The surface this binder covers lies on a DUF736 domain-containing protein, where neighboring strands and their loops mix nonpolar side chains with polar and charged ones. The binder is a helical miniprotein of 74 residues.

Target sequence: MAAIGIVSGTIDKGFVGQIRTLSIRAAIEIRANRSKSADVQPDYRIWSDDVEIGAGWIRFSETSGKRYVSLNFAAPEFGPRRIYANLGRAAGQDRDDVFAILWNPVD

Starting binder: SPLTIEEFAEIANAAFDELAEVLKNASGAKKQKFHAAFMAVFVKFYVAVLSGDEVKAKKFEGGLQEVIEEARND

Modelled complex:
Amino acid sequence: MAAIGIVSGTIDKGFVGQIRTLSIRAAIEIRANRSKSADVQPDYRIWSDDVEIGAGWIRFSETSGKRYVSLNFAAPEFGPRRIYANLGRAAGQDRDDVFAILWNPVD
Amino acid sequence: SPLTIEEFAEIANAAFDELAEVLKNASGAKKQKFHAAFMAVFVKFYVAVLSGDEVKAKKFEGGLQEVIEEARND
């Protein structure tokens, strides 16, 4: 998995940060969806400059039982395909409020 | 004094722009290799800035430049 960005925050409050690929640079907010009324609705909506560019879900690892955040980016600047990613441990260690955006290429 | 998030962003954006220019005509494999290397150092730089660790921030800022030079010389 390749890092395509970095955010800071918490699962309960949401995250702020940025996407950094060779072709895309965007400040983003991963806002908690507090108005969620159905399980099919996402746990987060992802925004850049007041434009919604994706969504996120809290998932549980089957192996560890720990929560993690899964992301989907679906906006014209990403092309016709969706880009999937997870928030994962930042390589810097020690901080529990910083996460890398790890690109998850679908087979 | 420690870098602000704004100063971090300016430094990181300039470094990323330079890497993108160096890799402009590179193969997809070379682009992926050096983007991944850059992002590994970038994450450490960001964490150092958020932590107020000036020594590590300077180290990892230099690390970004090293990745760019490796890409240029490859």
């Amino acid at each position: 998995m390749a890092a395509i960005g970095i955010v800071s925050g918490t699962i309960d409050k949401g995250f702020v940060g940025q996407i950094r690929t060779l072709s895309i640079r965007a400040a983003i907010e991963i806002r908690a969806n507090r108005s969620k009324s159905a399980d099919v609705q996402p746990d987060y909506r992802i925004w850049s400059d007041d434009v919604e560019i994706g969504a996120g879900w809290i998932r549980f690892s089957e192996t560890s039982g720990k929560r993690y955040v899964s992301l989907n980016f679906a906006a014209p600047e990403f092309g016709p395909r969706r880009i999937y990613a997870n928030l994962g441990r930042a390589a810097g260690q020690d901080r529990d409020d910083v996460f890398a955006i790890l690109w998850n290429p679908v087979d | 004094s420690p870098l602000t998030i704004e100063e971090f962003a300016e430094i990181a954006n300039a470094a990323f722009d330079e890497l993108a220019e160096v890799l402009k005509n590179a193969s997809g494999a070379k682009k992926q290799k050096f983007h991944a290397a850059f992002m590994a150092v970038f994450v450490k730089f960001y964490v150092a800035v958020l932590s107020g660790d000036e020594v590590k921030a300077k180290k990892f800022e230099g690390g970004l430049q090293e990745v760019i030079e490796e890409a240029r010389n490859d």

Every structure and outcome here is computed from a model, plausible but untested by experiment. Each step makes substitutions in the binder and is compared with the baseline, the best design so far.

Is it true that Phe8→Tyr with Ser51→Asn would leave binding unaffected?

Prediction: No, binding would rise. The starting design has no reliable placement on the target, whereas this variant does. Asn51, in helix 2, hydrogen-bonds to target Arg95, while Tyr8, in helix 1, has no stable contact. The new bond may help, but the two effects cannot be separated. Both substitutions enter the baseline.

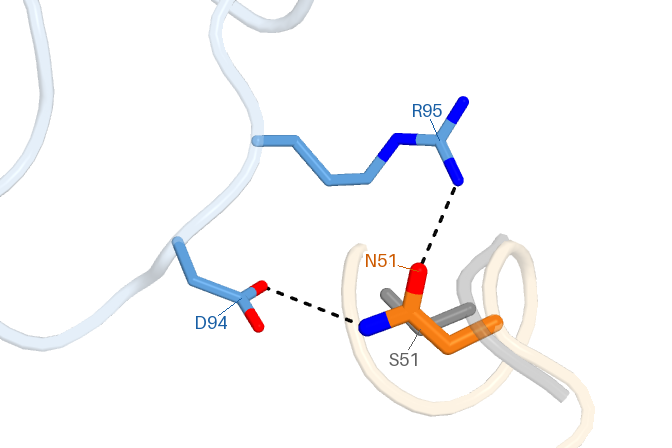
Ser51→Asn beside target Asp94 and Arg95, with the old side chain gray, the new one orange and target residues blue. In every panel, a dashed line is a polar contact in that particular model; the text counts only contacts that most of the models share.

Which label fits Met39→Phe with Val47→Tyr: beneficial, detrimental or neutral?

Prediction: Detrimental, and strongly so. In the baseline's helix 2, Met39 rests on target Ala3 and Gly5, and Val47 on target Gln93, Arg95 and Val98. With both replaced, the model cannot place the binder with confidence. Perhaps one or both rings are too bulky, and neither is kept.

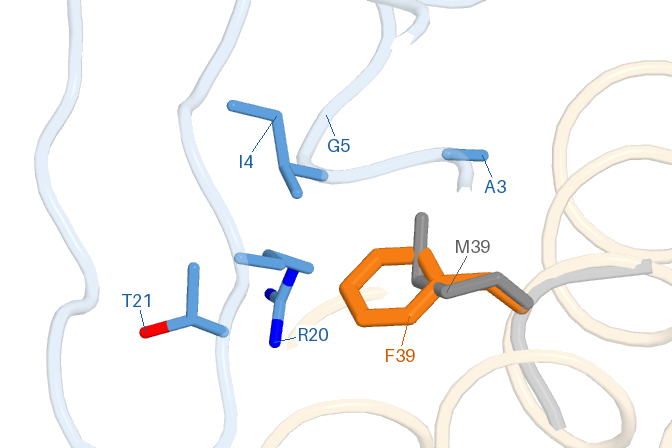
Met39→Phe, overlaid on the baseline's pose, near target Ala3, Ile4, Gly5, Arg20 and Thr21.

Should we expect Asn13→Asp to boost binding?

Prediction: No, expect little change. Asn13, in helix 1, hydrogen-bonds to target Arg20 and leans on target Arg25. Aspartate instead makes a salt bridge, a pairing of opposite charges, with Arg20. The trade appears even, so Asn13 stays.

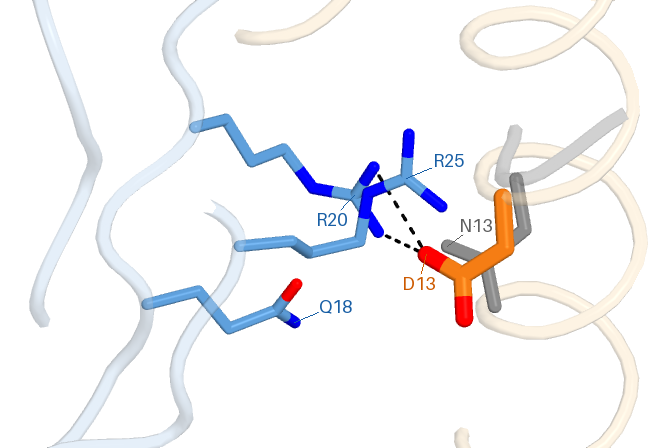
Asn13→Asp with target Gln18, Arg20 and Arg25.

With Asn51→Gln, does the binder become less sticky toward the target?

Prediction: Yes, less sticky. Asn51 hydrogen-bonds to target Arg95, but the glutamine variant has no dependable docking position. Glutamine carries the same amide one carbon farther out, which suggests that reach matters here. The baseline keeps Asn51.

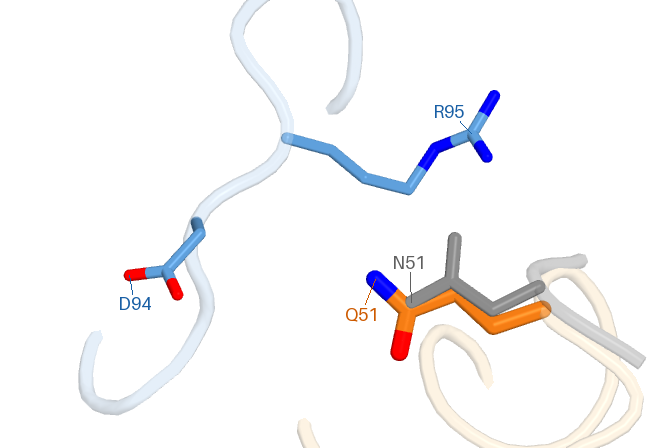
Asn51→Gln beside target Asp94 and Arg95.

Would Phe42→Asp leave binding as it is?

Prediction: No, binding would rise. Phe42, in helix 2, lies against target Ile6 and Arg20, whereas Asp42 forms a salt bridge with that arginine, plausibly a better match for its positive charge. The binder's Tyr8 now hydrogen-bonds to Arg20 too, and its Tyr46 touches and hydrogen-bonds to target Ser8. Binder Leu23 and His35 lose their packing on target Leu22, and His35 also on target Thr21. Asp42 joins the baseline.

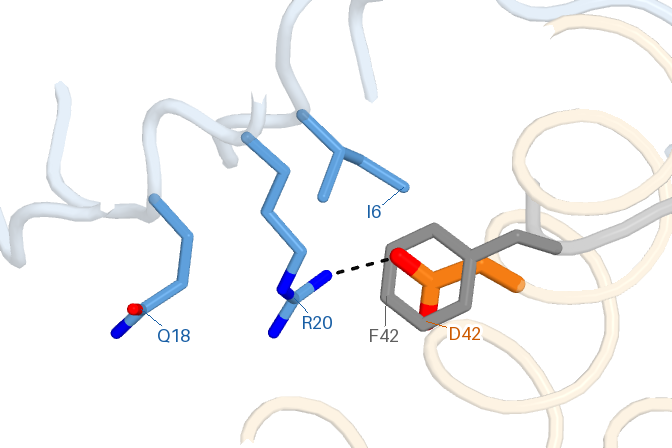
Phe42→Asp with target Ile6, Gln18 and Arg20.

Is Ala9→Asn beneficial, detrimental or neutral?

Prediction: Beneficial. Ala9, in helix 1, only grazes target Gln18 and Arg20. Asparagine packs against the first and hydrogen-bonds to the second, so its added length and polarity seem useful. Binder Met39 and Asp42 also gain contact with target Ile6. Asn9 is carried forward.

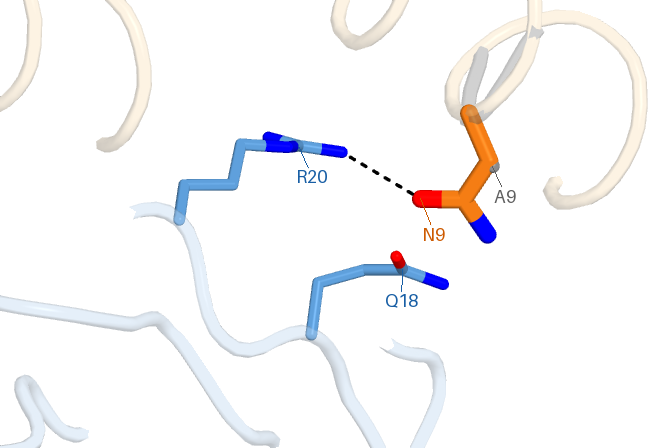
Ala9→Asn beside target Gln18 and Arg20.

Should we expect a boost from Asp42→Asn?

Prediction: No, expect a decline. Asparagine still touches target Ile6 but loses the salt bridge to target Arg20. Binder Tyr8 also loses its bond to that arginine, and binder Met39 its contact with target Ala3. Since the two side chains are nearly the same size, charge is the likely difference. Asp42 stays.

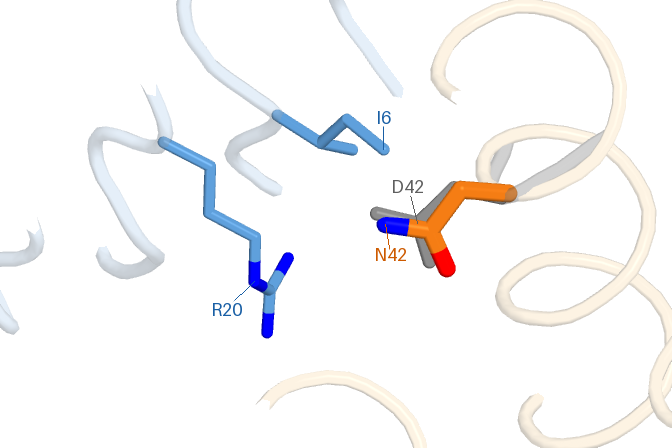
Asp42→Asn with target Ile6 and Arg20.

Does Asn13→Phe with His35→Asn make the binder less sticky?

Prediction: Yes, less sticky. Phe13 gives up a hydrogen bond to target Arg20 and lies on target Gln18, Arg25 and Ala26. In helix 2, His35 touches target Ile4 and hydrogen-bonds to the Arg20 backbone, while Asn35 holds no lasting contact. Binder Tyr8 and Asn9 also lose their bonds to Arg20, and Asn9 swaps packing on Gln18 for a hydrogen bond to it. Fewer partners for Arg20 may explain the drop, though neither substitution can be blamed alone. Both are set aside.

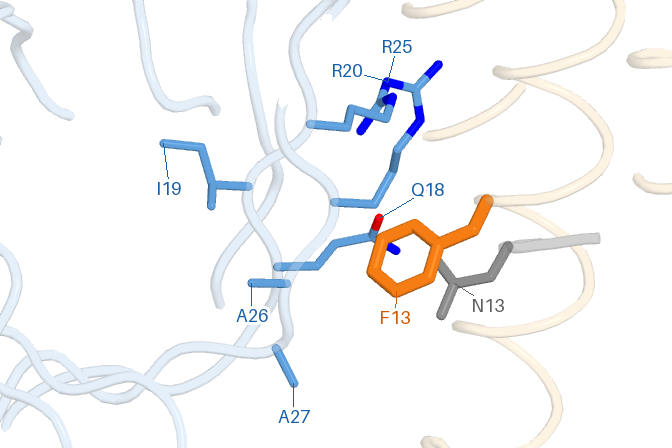
Asn13→Phe among target Gln18, Ile19, Arg20, Arg25, Ala26 and Ala27.

Is it true that Tyr8→Asp would make no difference to binding?

Prediction: No, binding would drop. Tyr8 hydrogen-bonds to target Arg20, which the much shorter aspartate scarcely reaches. A complementary charge presumably helps little from too far away. The baseline keeps Tyr8.

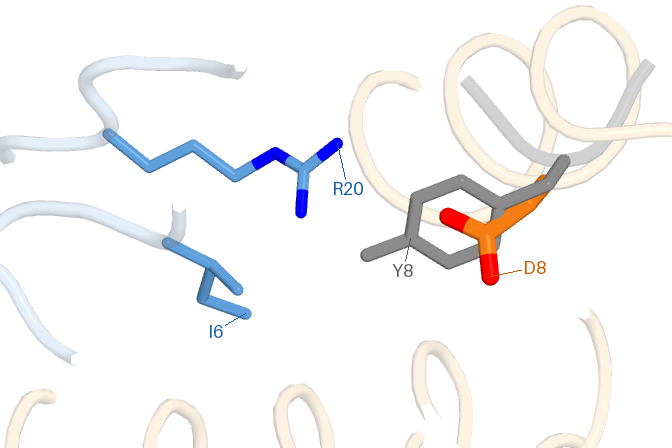
Tyr8→Asp near target Ile6 and Arg20.

How would you label Phe16→Ile: beneficial, detrimental or neutral?

Prediction: Beneficial, by a large margin. At this helix 1 position, both side chains pack against target Arg20, Thr21, Leu22 and Arg25. The new contacts come from binder neighbors: Ala12 meets target Arg20, and Leu19 and Ala20 meet target Leu22. The smaller side chain may let the helix settle closer. Ile16 enters the baseline.

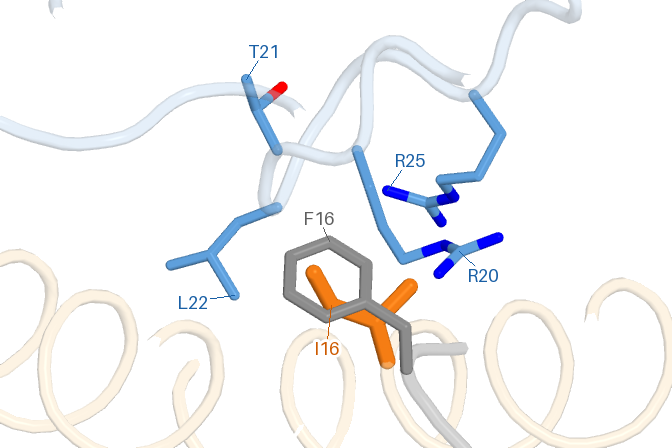
Phe16→Ile with target Arg20, Thr21, Leu22 and Arg25.

Is Ala20→Leu with Asp42→Trp likely to boost binding?

Prediction: No, expect a steep decline. The binder's Leu20 touches target Leu22, just as alanine does. Trp42 lies on target Ile6 and Arg20 but cannot form the salt bridge. Binder Tyr8 and Asn9 lose their bonds to Arg20, and Asn9 its contact with target Gln18. The earlier results at position 42 make tryptophan the likelier cause, although it is not tested alone. Neither is kept.

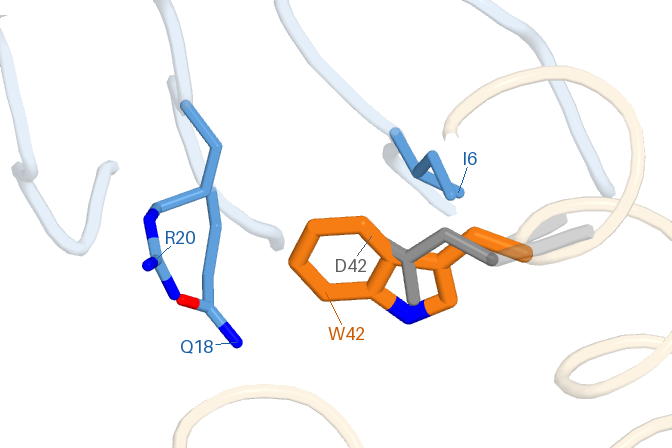
Asp42→Trp with target Ile6, Gln18 and Arg20.

With Asn9→Gln, does the binder lose stickiness?

Prediction: No, it is about equally sticky. Glutamine keeps the hydrogen bond to target Arg20 and drops the packing against target Gln18, suggesting that the bond matters more. Asn9 remains.

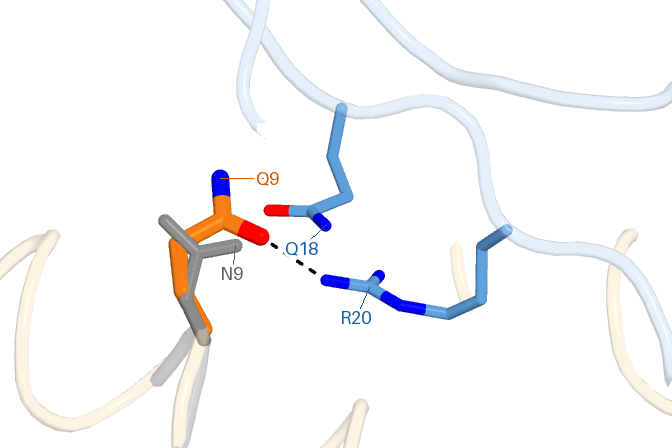
Asn9→Gln beside target Gln18 and Arg20.

Would binding be unaffected by Ile16→Trp with Asp17→Tyr?

Prediction: No, binding would drop sharply. Trp16 still touches target Arg20, Thr21 and Arg25 and adds a hydrogen bond to the Thr21 backbone, but loses target Leu22. Tyr17 replaces a salt bridge to Arg25 with simple packing. Binder Ala12 comes away from Arg20, and binder Leu19 and Leu23 from Leu22. Excess bulk, lost charge or both could be responsible. The baseline stands.

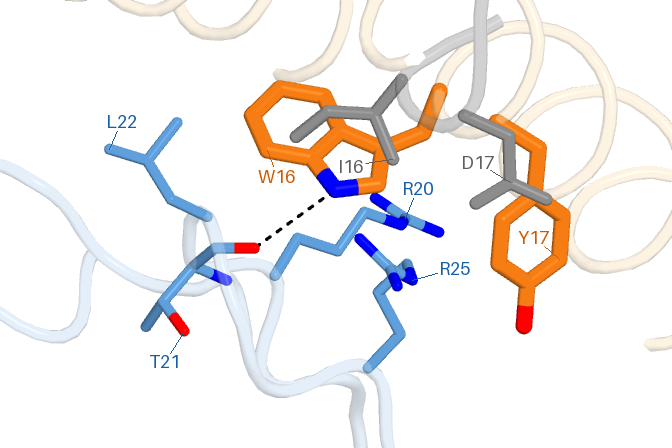
Ile16→Trp and Asp17→Tyr with target Arg20, Thr21, Leu22 and Arg25.

Which describes Asn51→Asp: beneficial, detrimental or neutral?

Prediction: Neutral. The hydrogen bond to target Arg95 becomes a salt bridge, with no evident gain. Taken with the glutamine result, this suggests that length counts for more than charge here. Asn51 stays.

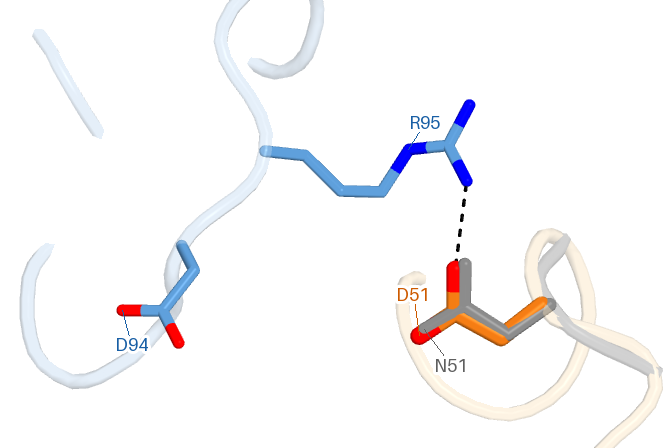
Asn51→Asp beside target Asp94 and Arg95.

Should we expect Ile16→Leu to strengthen binding?

Prediction: No, expect much the same. Leucine keeps the packing on target Arg20 and Arg25 and adds a backbone hydrogen bond to Arg25. It loses target Thr21 and Leu22, while binder Ala12 loses Arg20. Moderate size may therefore matter more than the exact contacts. Ile16 is retained.

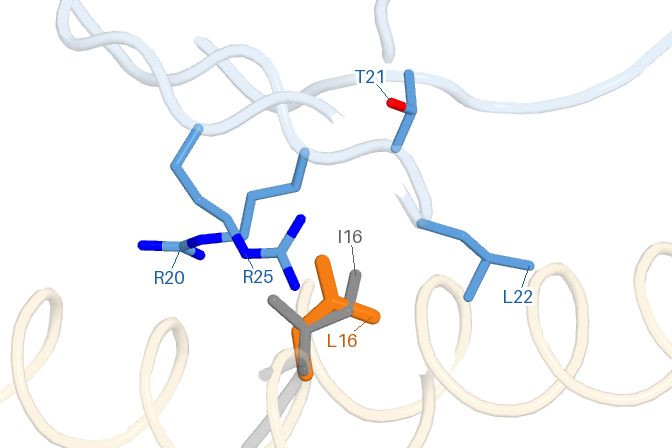
Ile16→Leu with target Arg20, Thr21, Leu22 and Arg25.

Does Leu19→Met leave the binder less sticky?

Prediction: No, about equally sticky. Leu19, in helix 1, rests on target Leu22, which methionine only brushes, and binder His35 loses its contact with Leu22 as well. The contacts do not explain why these losses cost so little. Leu19 stays.

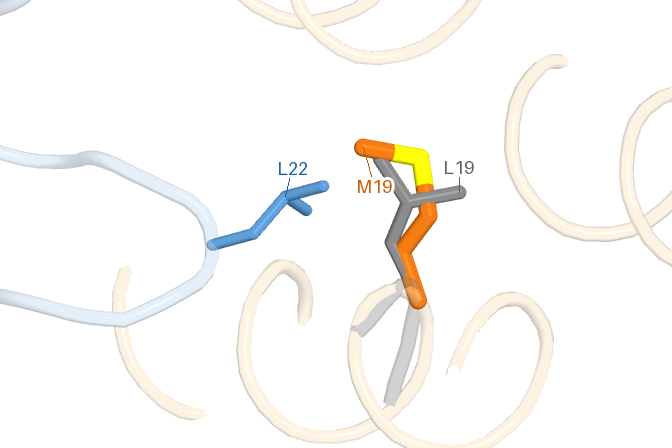
Leu19→Met beside target Leu22.

The best design overall carries Phe8→Tyr, Ala9→Asn, Phe16→Ile, Phe42→Asp and Ser51→Asn. It is predicted to bind far better than the start, with a confidently modelled interface.

Final binder: SPLTIEEYNEIANAAIDELAEVLKNASGAKKQKFHAAFMAVDVKFYVAVLNGDEVKAKKFEGGLQEVIEEARND

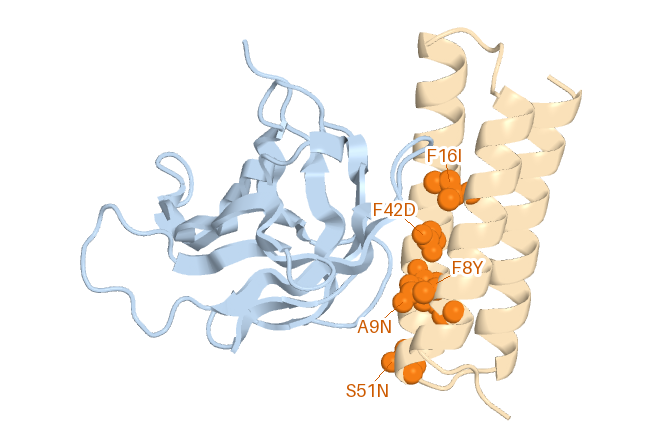
The final complex, with the target pale blue, the binder pale orange and the side chains that differ from the start as orange spheres.

So what does this target want from a binder? The predictions favor surrounding target Arg20 with polar partners that can reach it: a negative aspartate at binder position 42, tyrosine at 8, an amide at 9, and asparagine or aspartate at 13. They also favor a medium aliphatic side chain, isoleucine or leucine, at 16, and a short asparagine or aspartate at 51 facing target Arg95. The binder's Asp17, His35, Met39 and Val47 look worth keeping, though each is changed only as part of a pair.

The predictions disfavor removing the charge at 42, shortening 8 to aspartate, lengthening 51 to glutamine, and placing an aromatic ring at 16 or at both 39 and 47.